# Fitting a helical minibinder to the loops of a DUF2480 protein

A site built mostly from loops poses a mixed chemical problem. Greasy side chains that favor burial lie beside charged groups and backbone atoms that need polar partners, so a binder has to cover the first without stranding the second. The target here is a DUF2480 family protein from Algoriphagus, and the binder is a helical miniprotein of 84 residues. All structures and outcomes come from computational prediction, judged at the interface, and none is measured.

Target sequence: MSEIVNRVASSPIISLDMEEFYPQEERAIFDLKPFLFQELILKEKDFREQLKTFNWADYADKWVAVTCTADAIIPTWAFMLVCTYLEGISKGYVIGDRSQLEQHIAELSLSGLDLEKFQGRPVVIKGCSKVSIPLFAYGRLISLLQGRAKSLMFGEPCSTVPLVKNKRG

Starting binder: RTPQEEAERYGDAVEGLGENYSPRVSRIARDFVASVRGGFEGAERYAREFTRAVAREDTPEIGRRVERLLRDAIRAAERARAAQ

Computed backbone of the complex, before any changes:
């Protein structure tokens, strides 16, 4: 029986594992391209009628990027109209591409962190192997935690890469 | 797609785009298309009017995209005329 191993396991070190709270609901794209006239523009009357009969349940509980993959002229209100149909059905949405959607998801997940939990504590930020978390999120973690945590490390408690040590913490 | 078909594609798109906005914008779109079909008299003036009107009723960014579309429409009409 080794107290050294138990002291490391019971130490004040906090592991931050984004896999535990990062949203894993399905992602989807609503592409306006199929609604276009001649792949150049959107016709309002046709579009409105198509949206009324569209099966919005296919987006239930999904994170949705509302975009147009054709180089077409889309009135600003048309993107907004799609958002009105997604509101209350989808988990969330952005007007943008898949990358912008993932950035939005990352920002939302991090805004929900209880930062007081990390105050004055040594923190290990874990890498994620099962969930594709954008690098954007890891940069945001530094900005959120560097002035709060006693120290920041990346990796596992037994195999860490030091990032920050605060003398006051 | 032949030059004539491409010119018709742009003309139809420009008229359809105008119908997304006020009746005034729709009229400018039709005048533009008529001008490019009839020898380009006034085409640049209508293009500027259409671009300004869309930028005012929507956003300046959409107006810039409209300007590009109208230049492409003029070029398509010029190519169709040259092919006759």

The site has two main stretches, target F37 to E44 and target D71 to W77. In the starting model, binder helix 1 runs along the first and reaches across to the second, which helices 3 and 4 also engage. Each trial edits the incumbent, the best design so far, and is compared with it. Edits always refer to the binder.

## Trial 1: D12->L/D58->P

With D12->L/D58->P, the binder is predicted to hold the target far less firmly. In the incumbent, D12 on helix 1 rests against target F37, and D58 on helix 3 hydrogen bonds to target T76 and its backbone. The variant has no reliable placement, so its contacts cannot be read. Proline cannot supply those bonds and may distort the helix, but the two edits cannot be separated. The starting design stays.

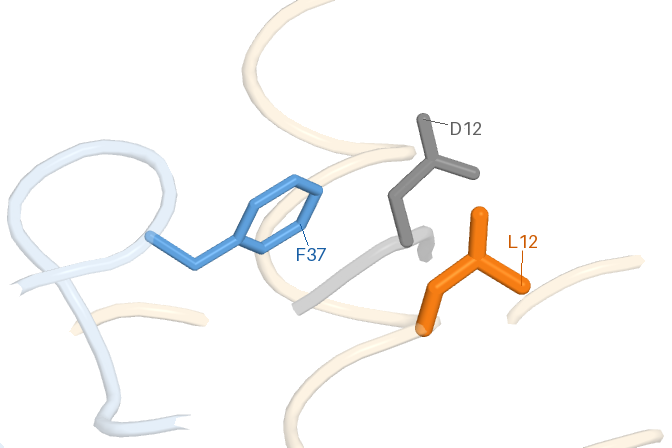
D12->L near target F37, with the variant laid onto the earlier pose, the old side chain gray, the new one orange and target residues blue. These views use one predicted model apiece and draw its polar contacts as dashes; the text goes by what most predictions agree on, which may be fewer bonds.

## Trial 2: Y21->F/R45->E

Owing to Y21->F/R45->E, the modelled complex strengthens. In the loop after helix 1, Y21 only grazes target P75, whereas F21 packs against it. Position 45, on helix 3, makes no lasting target contact with either charge. Binder N20 gains packing on target L42 and a backbone hydrogen bond to target W77, while binder R9 loses its contacts with target Q38 and Y10 leaves target L40. An aromatic ring against proline is a familiar favorable pairing and a plausible source of the gain, though it is not isolated. Both edits carry forward.

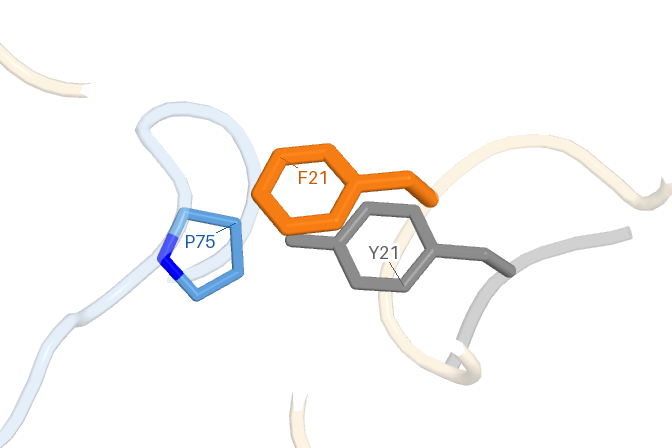
Y21->F beside target P75.

## Trial 3: D12->A/R65->Q

The D12->A/R65->Q variant shows poorer predicted binding. D12 by now just brushes target I41, and alanine gives up that touch. On helix 4, R65 forms a salt bridge with target D71, hydrogen bonds to the backbone of target A72 and lies against target I73. The shorter, neutral glutamine keeps only the packing. I suspect those lost polar contacts matter more than the change at 12. The incumbent stands.

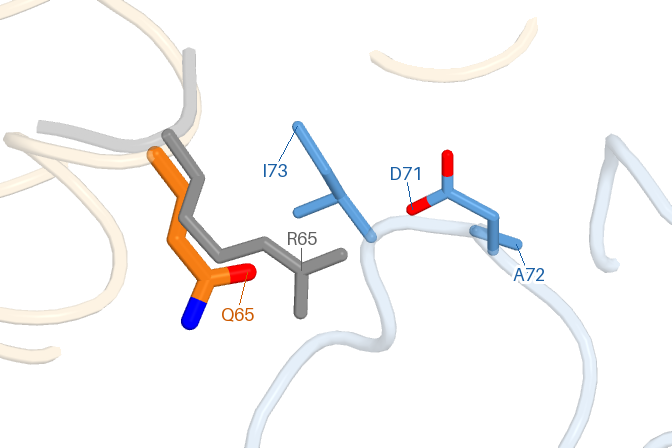
R65->Q with target D71, A72 and I73.

## Trial 4: N20->Y

The binder bearing N20->Y is expected to engage the target far less tightly than the incumbent does. N20, at the end of helix 1, sits where the two target stretches meet. It hydrogen bonds to the backbone of target L42, packs against target L42, P75 and W77, and bonds to W77 through its own backbone. The tyrosine variant finds no convincing pose. This single edit suggests that the junction suits a compact amide and has little room for a large ring. N20 stays.

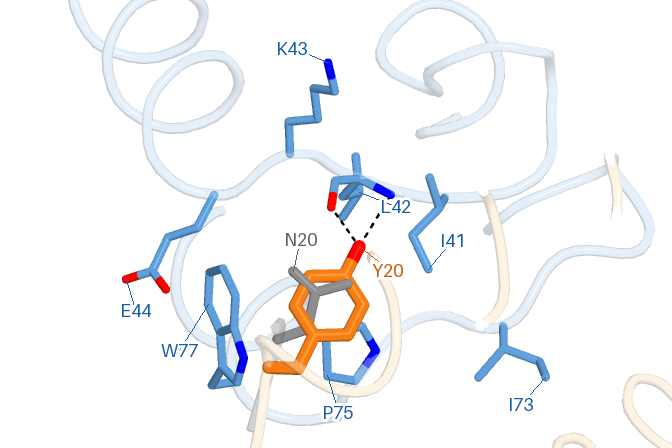
N20->Y among target I41, L42, K43, E44, I73, P75 and W77.

## Trial 5: G16->T

Predicted affinity following G16->T turns out higher. Glycine, on helix 1, scarcely reaches target I41 and L42, while threonine packs against I41. Neighboring binder L17 also gains contact with I41, although N20 loses its packing on target P75 and V66 on target I73. The small branched side chain probably fills space that glycine leaves empty beside the isoleucine. The gain belongs to this edit alone, and T16 joins the incumbent.

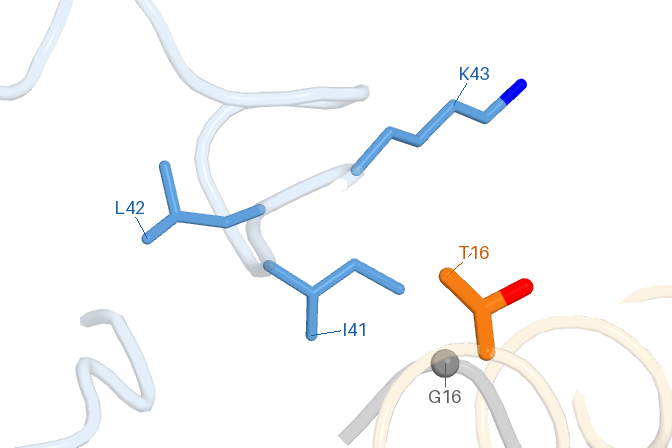
G16->T alongside target I41, L42 and K43.

## Trial 6: L17->G

With L17->G, the binder holds the target much less firmly in the prediction. L17 projects from helix 1 onto both target I41 and I73, linking the two stretches through one hydrophobic side chain. Without it, the binder cannot be placed with confidence. Glycine removes that bridge and also favors a helix less, and either effect could contribute. Leucine is retained.

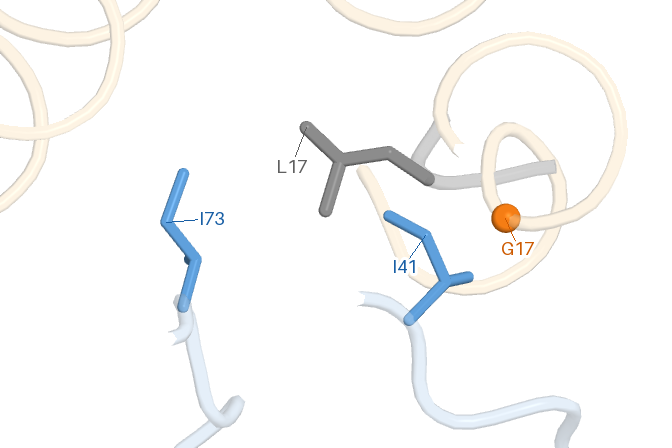
L17->G with target I41 and I73.

## Trial 7: R65->N/L69->I

Owing to R65->N/L69->I, the computed complex weakens sharply. Both helix 4 residues cover target I73 in the incumbent, and R65 adds its polar links to target D71 and A72. No trustworthy pose emerges for the variant. Asparagine cannot form the salt bridge, and isoleucine branches closer to the backbone than leucine, which may alter the fit. Neither edit can be blamed alone, and neither is kept.

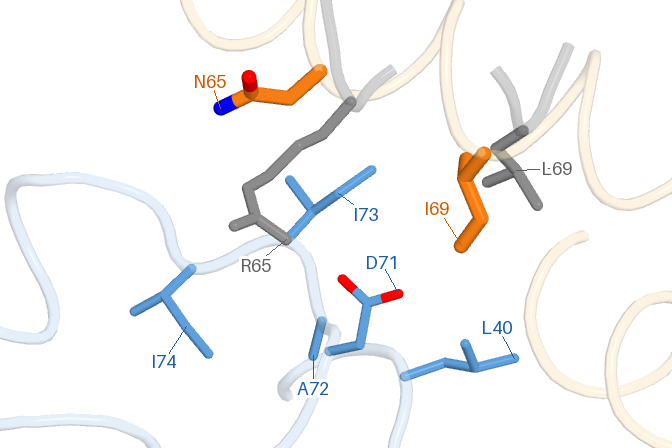
R65->N/L69->I near target L40, D71, A72, I73 and I74.

## Trial 8: E19->F/D58->Q

The E19->F/D58->Q variant shows much poorer predicted binding. E19, on helix 1, lightly touches target E44, while D58 both hydrogen bonds to and packs against target T76. The variant's position on the target is too uncertain to interpret. A longer, neutral glutamine may be a poorer partner for T76 than aspartate, but the bulky ring at 19 could also be responsible. The incumbent is unchanged.

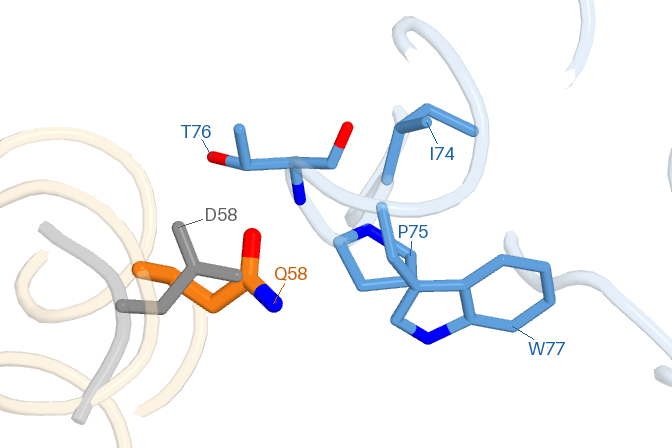
D58->Q near target I74, P75, T76 and W77, with the variant laid onto the earlier pose.

## Trial 9: R9->M/F21->H

The binder bearing R9->M/F21->H is modelled as engaging the target far less tightly than the incumbent does. R9, early in helix 1, hydrogen bonds to target Q38 in the incumbent, but methionine merely grazes it. The smaller, more polar H21 likewise only skims target P75, where phenylalanine packs. Binder T16 gains contact with target K43, and D58 stops packing on target T76. Both edited positions lose purchase, so the cost may be shared. The pair is dropped.

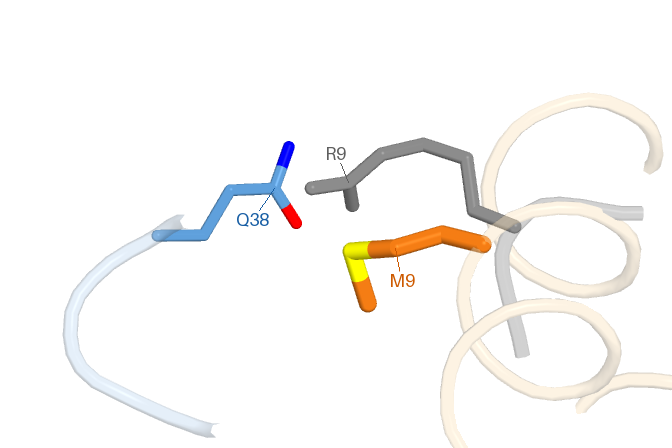
R9->M beside target Q38.

## Trial 10: R9->V/D58->Y

Computed affinity following R9->V/D58->Y turns out far lower, and the variant has no dependable pose. Valine cannot replace the hydrogen bond from R9 to target Q38. Tyrosine puts a large ring where a short carboxylate fits against target T76. Disturbing two separate polar contacts could explain the result, though their shares are unknown. The incumbent remains.

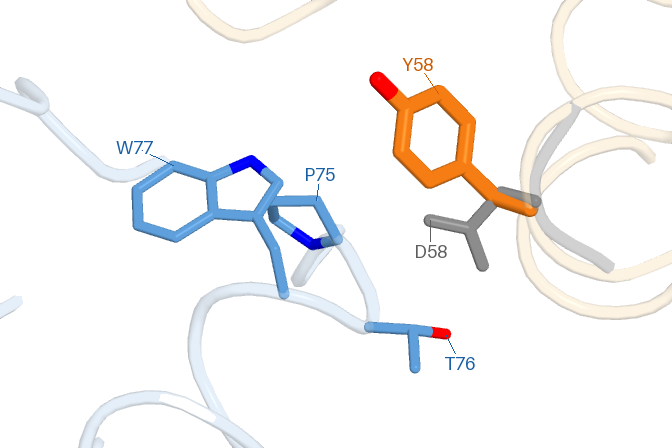
D58->Y near target P75, T76 and W77, with the variant laid onto the earlier pose.

## Trial 11: A13->E/D58->E

With A13->E/D58->E, the binder is expected to hold the target less firmly. E58 preserves the hydrogen bonds and packing at target T76 and adds packing on target P75. On helix 1, E13 brushes target I41 just as alanine does. These contacts do not explain the decline. A charge beside a hydrophobic residue, or the extra flexibility at 58, might carry a cost. Neither edit is adopted.

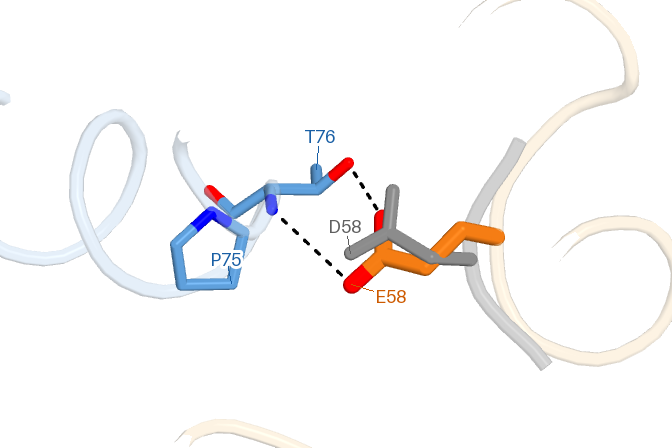
D58->E with target P75 and T76.

## Trial 12: N20->Q/R65->M

Owing to N20->Q/R65->M, the predicted complex weakens greatly. Q20 keeps the hydrogen bonds to target L42 and W77, adds one to the backbone of target E44, and packs against target L42 and K43. M65 still covers target I73, now joined by binder V66, but loses the links to target D71 and A72. That loss echoes trial 3 and is the likelier cause, although a longer residue at 20 may also fit less well. The incumbent stays.

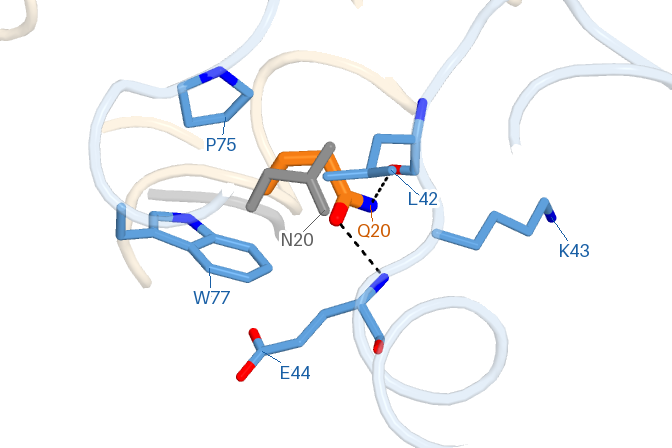
N20->Q among target L42, K43, E44, P75 and W77.

## Trial 13: T59->Y/R65->N

The T59->Y/R65->N variant shows far poorer binding in the model. In the loop after helix 3, T59 hardly touches target T76, whereas tyrosine hydrogen bonds to the backbone of target I74. N65 keeps the backbone bond to target A72 and the packing on target I73, which binder I62 and V66 now also contact. The salt bridge to target D71 is gone. This points to the charge pair as valuable, though Y59 may impose its own penalty. Both edits are discarded.

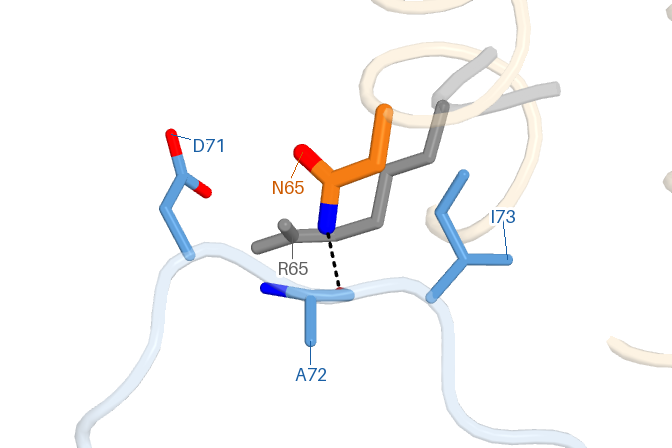
R65->N with target D71, A72 and I73.

## Trial 14: F21->Y/A83->R

The binder bearing F21->Y/A83->R is predicted to engage the target less tightly than the incumbent does. The restored tyrosine packs against target P75 this time, and position 83, at the end of helix 4, has no stable target contact before or after. Binder N20 and V66 even regain packing on target P75 and I73, respectively, so the contacts offer no clear reason. Together with trial 2, the result suggests a preference for phenylalanine, but each comparison includes a second edit. F21 and A83 remain.

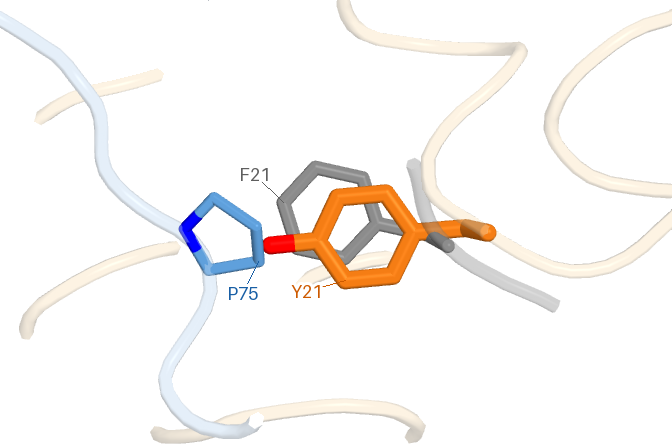
F21->Y beside target P75.

## Trial 15: A13->I/F40->L

Predicted affinity following A13->I/F40->L turns out higher. A13 makes only glancing contact with target I41, while isoleucine packs against both target L40 and I41. Binder position 40 lies in a loop and has no persistent target contact as either residue. Fuller hydrophobic coverage at 13 is the natural explanation, consistent with the poorer result for the pair containing E13, though an indirect effect of F40->L is possible. Both edits enter the incumbent.

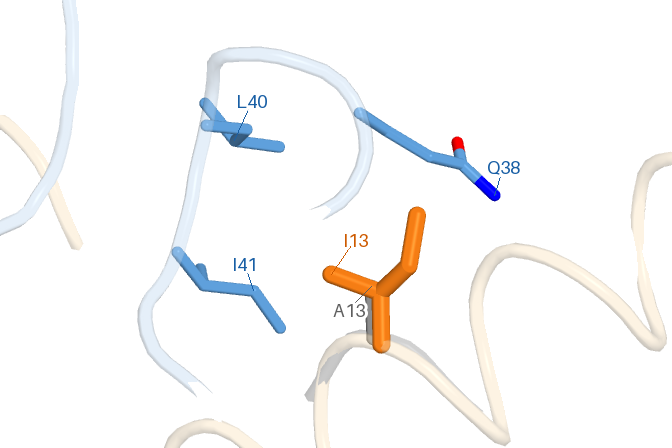
A13->I near target Q38, L40 and I41.

## The resulting design

The best design combines A13->I/G16->T/Y21->F/F40->L/R45->E. It is predicted to bind far better than the start, with a confidently modelled interface.

Final binder: RTPQEEAERYGDIVETLGENFSPRVSRIARDFVASVRGGLEGAEEYAREFTRAVAREDTPEIGRRVERLLRDAIRAAERARAAQ

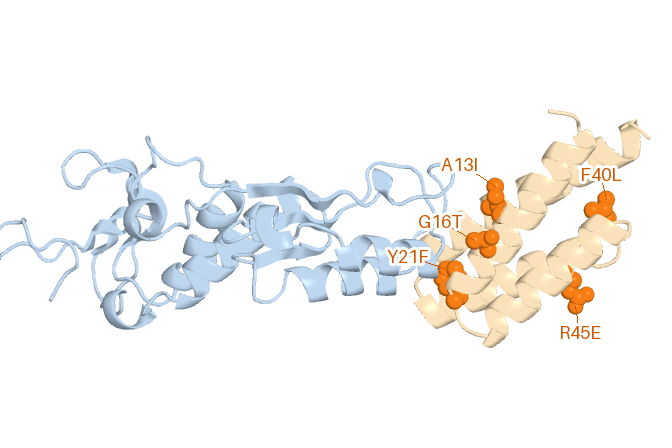
The final complex, with the target pale blue, the binder pale orange and side chains that differ from the start as orange spheres.

## What this target wants from a binder

The predictions favor close hydrophobic coverage of target L40, I41, I73 and P75. Binder I13 covers L40 and I41, the small branched T16 fills in beside I41, L17 bridges I41 and I73, L69 rests on I73, and F21 lies against P75. Single edits directly support T16 and L17 over glycine.

Around that patch, the models favor polar groups with the right reach: the compact N20 amide at the backbone of target L42, the short D58 carboxylate at target T76, the long, positive R65 at target D71 and A72, and more tentatively R9 at target Q38. Every variant replacing binder N20, D58 or R65 fares worse, although only N20->Y is tested alone.

The predictions argue against removing the side chain at binder position 17 or placing a large ring at 20. Less directly, they discourage neutralizing 65, replacing the aspartate at 58, or putting a charge at 13 or a more polar ring at 21. Added contacts elsewhere do not rescue the modelled variants that give up the salt bridge to target D71.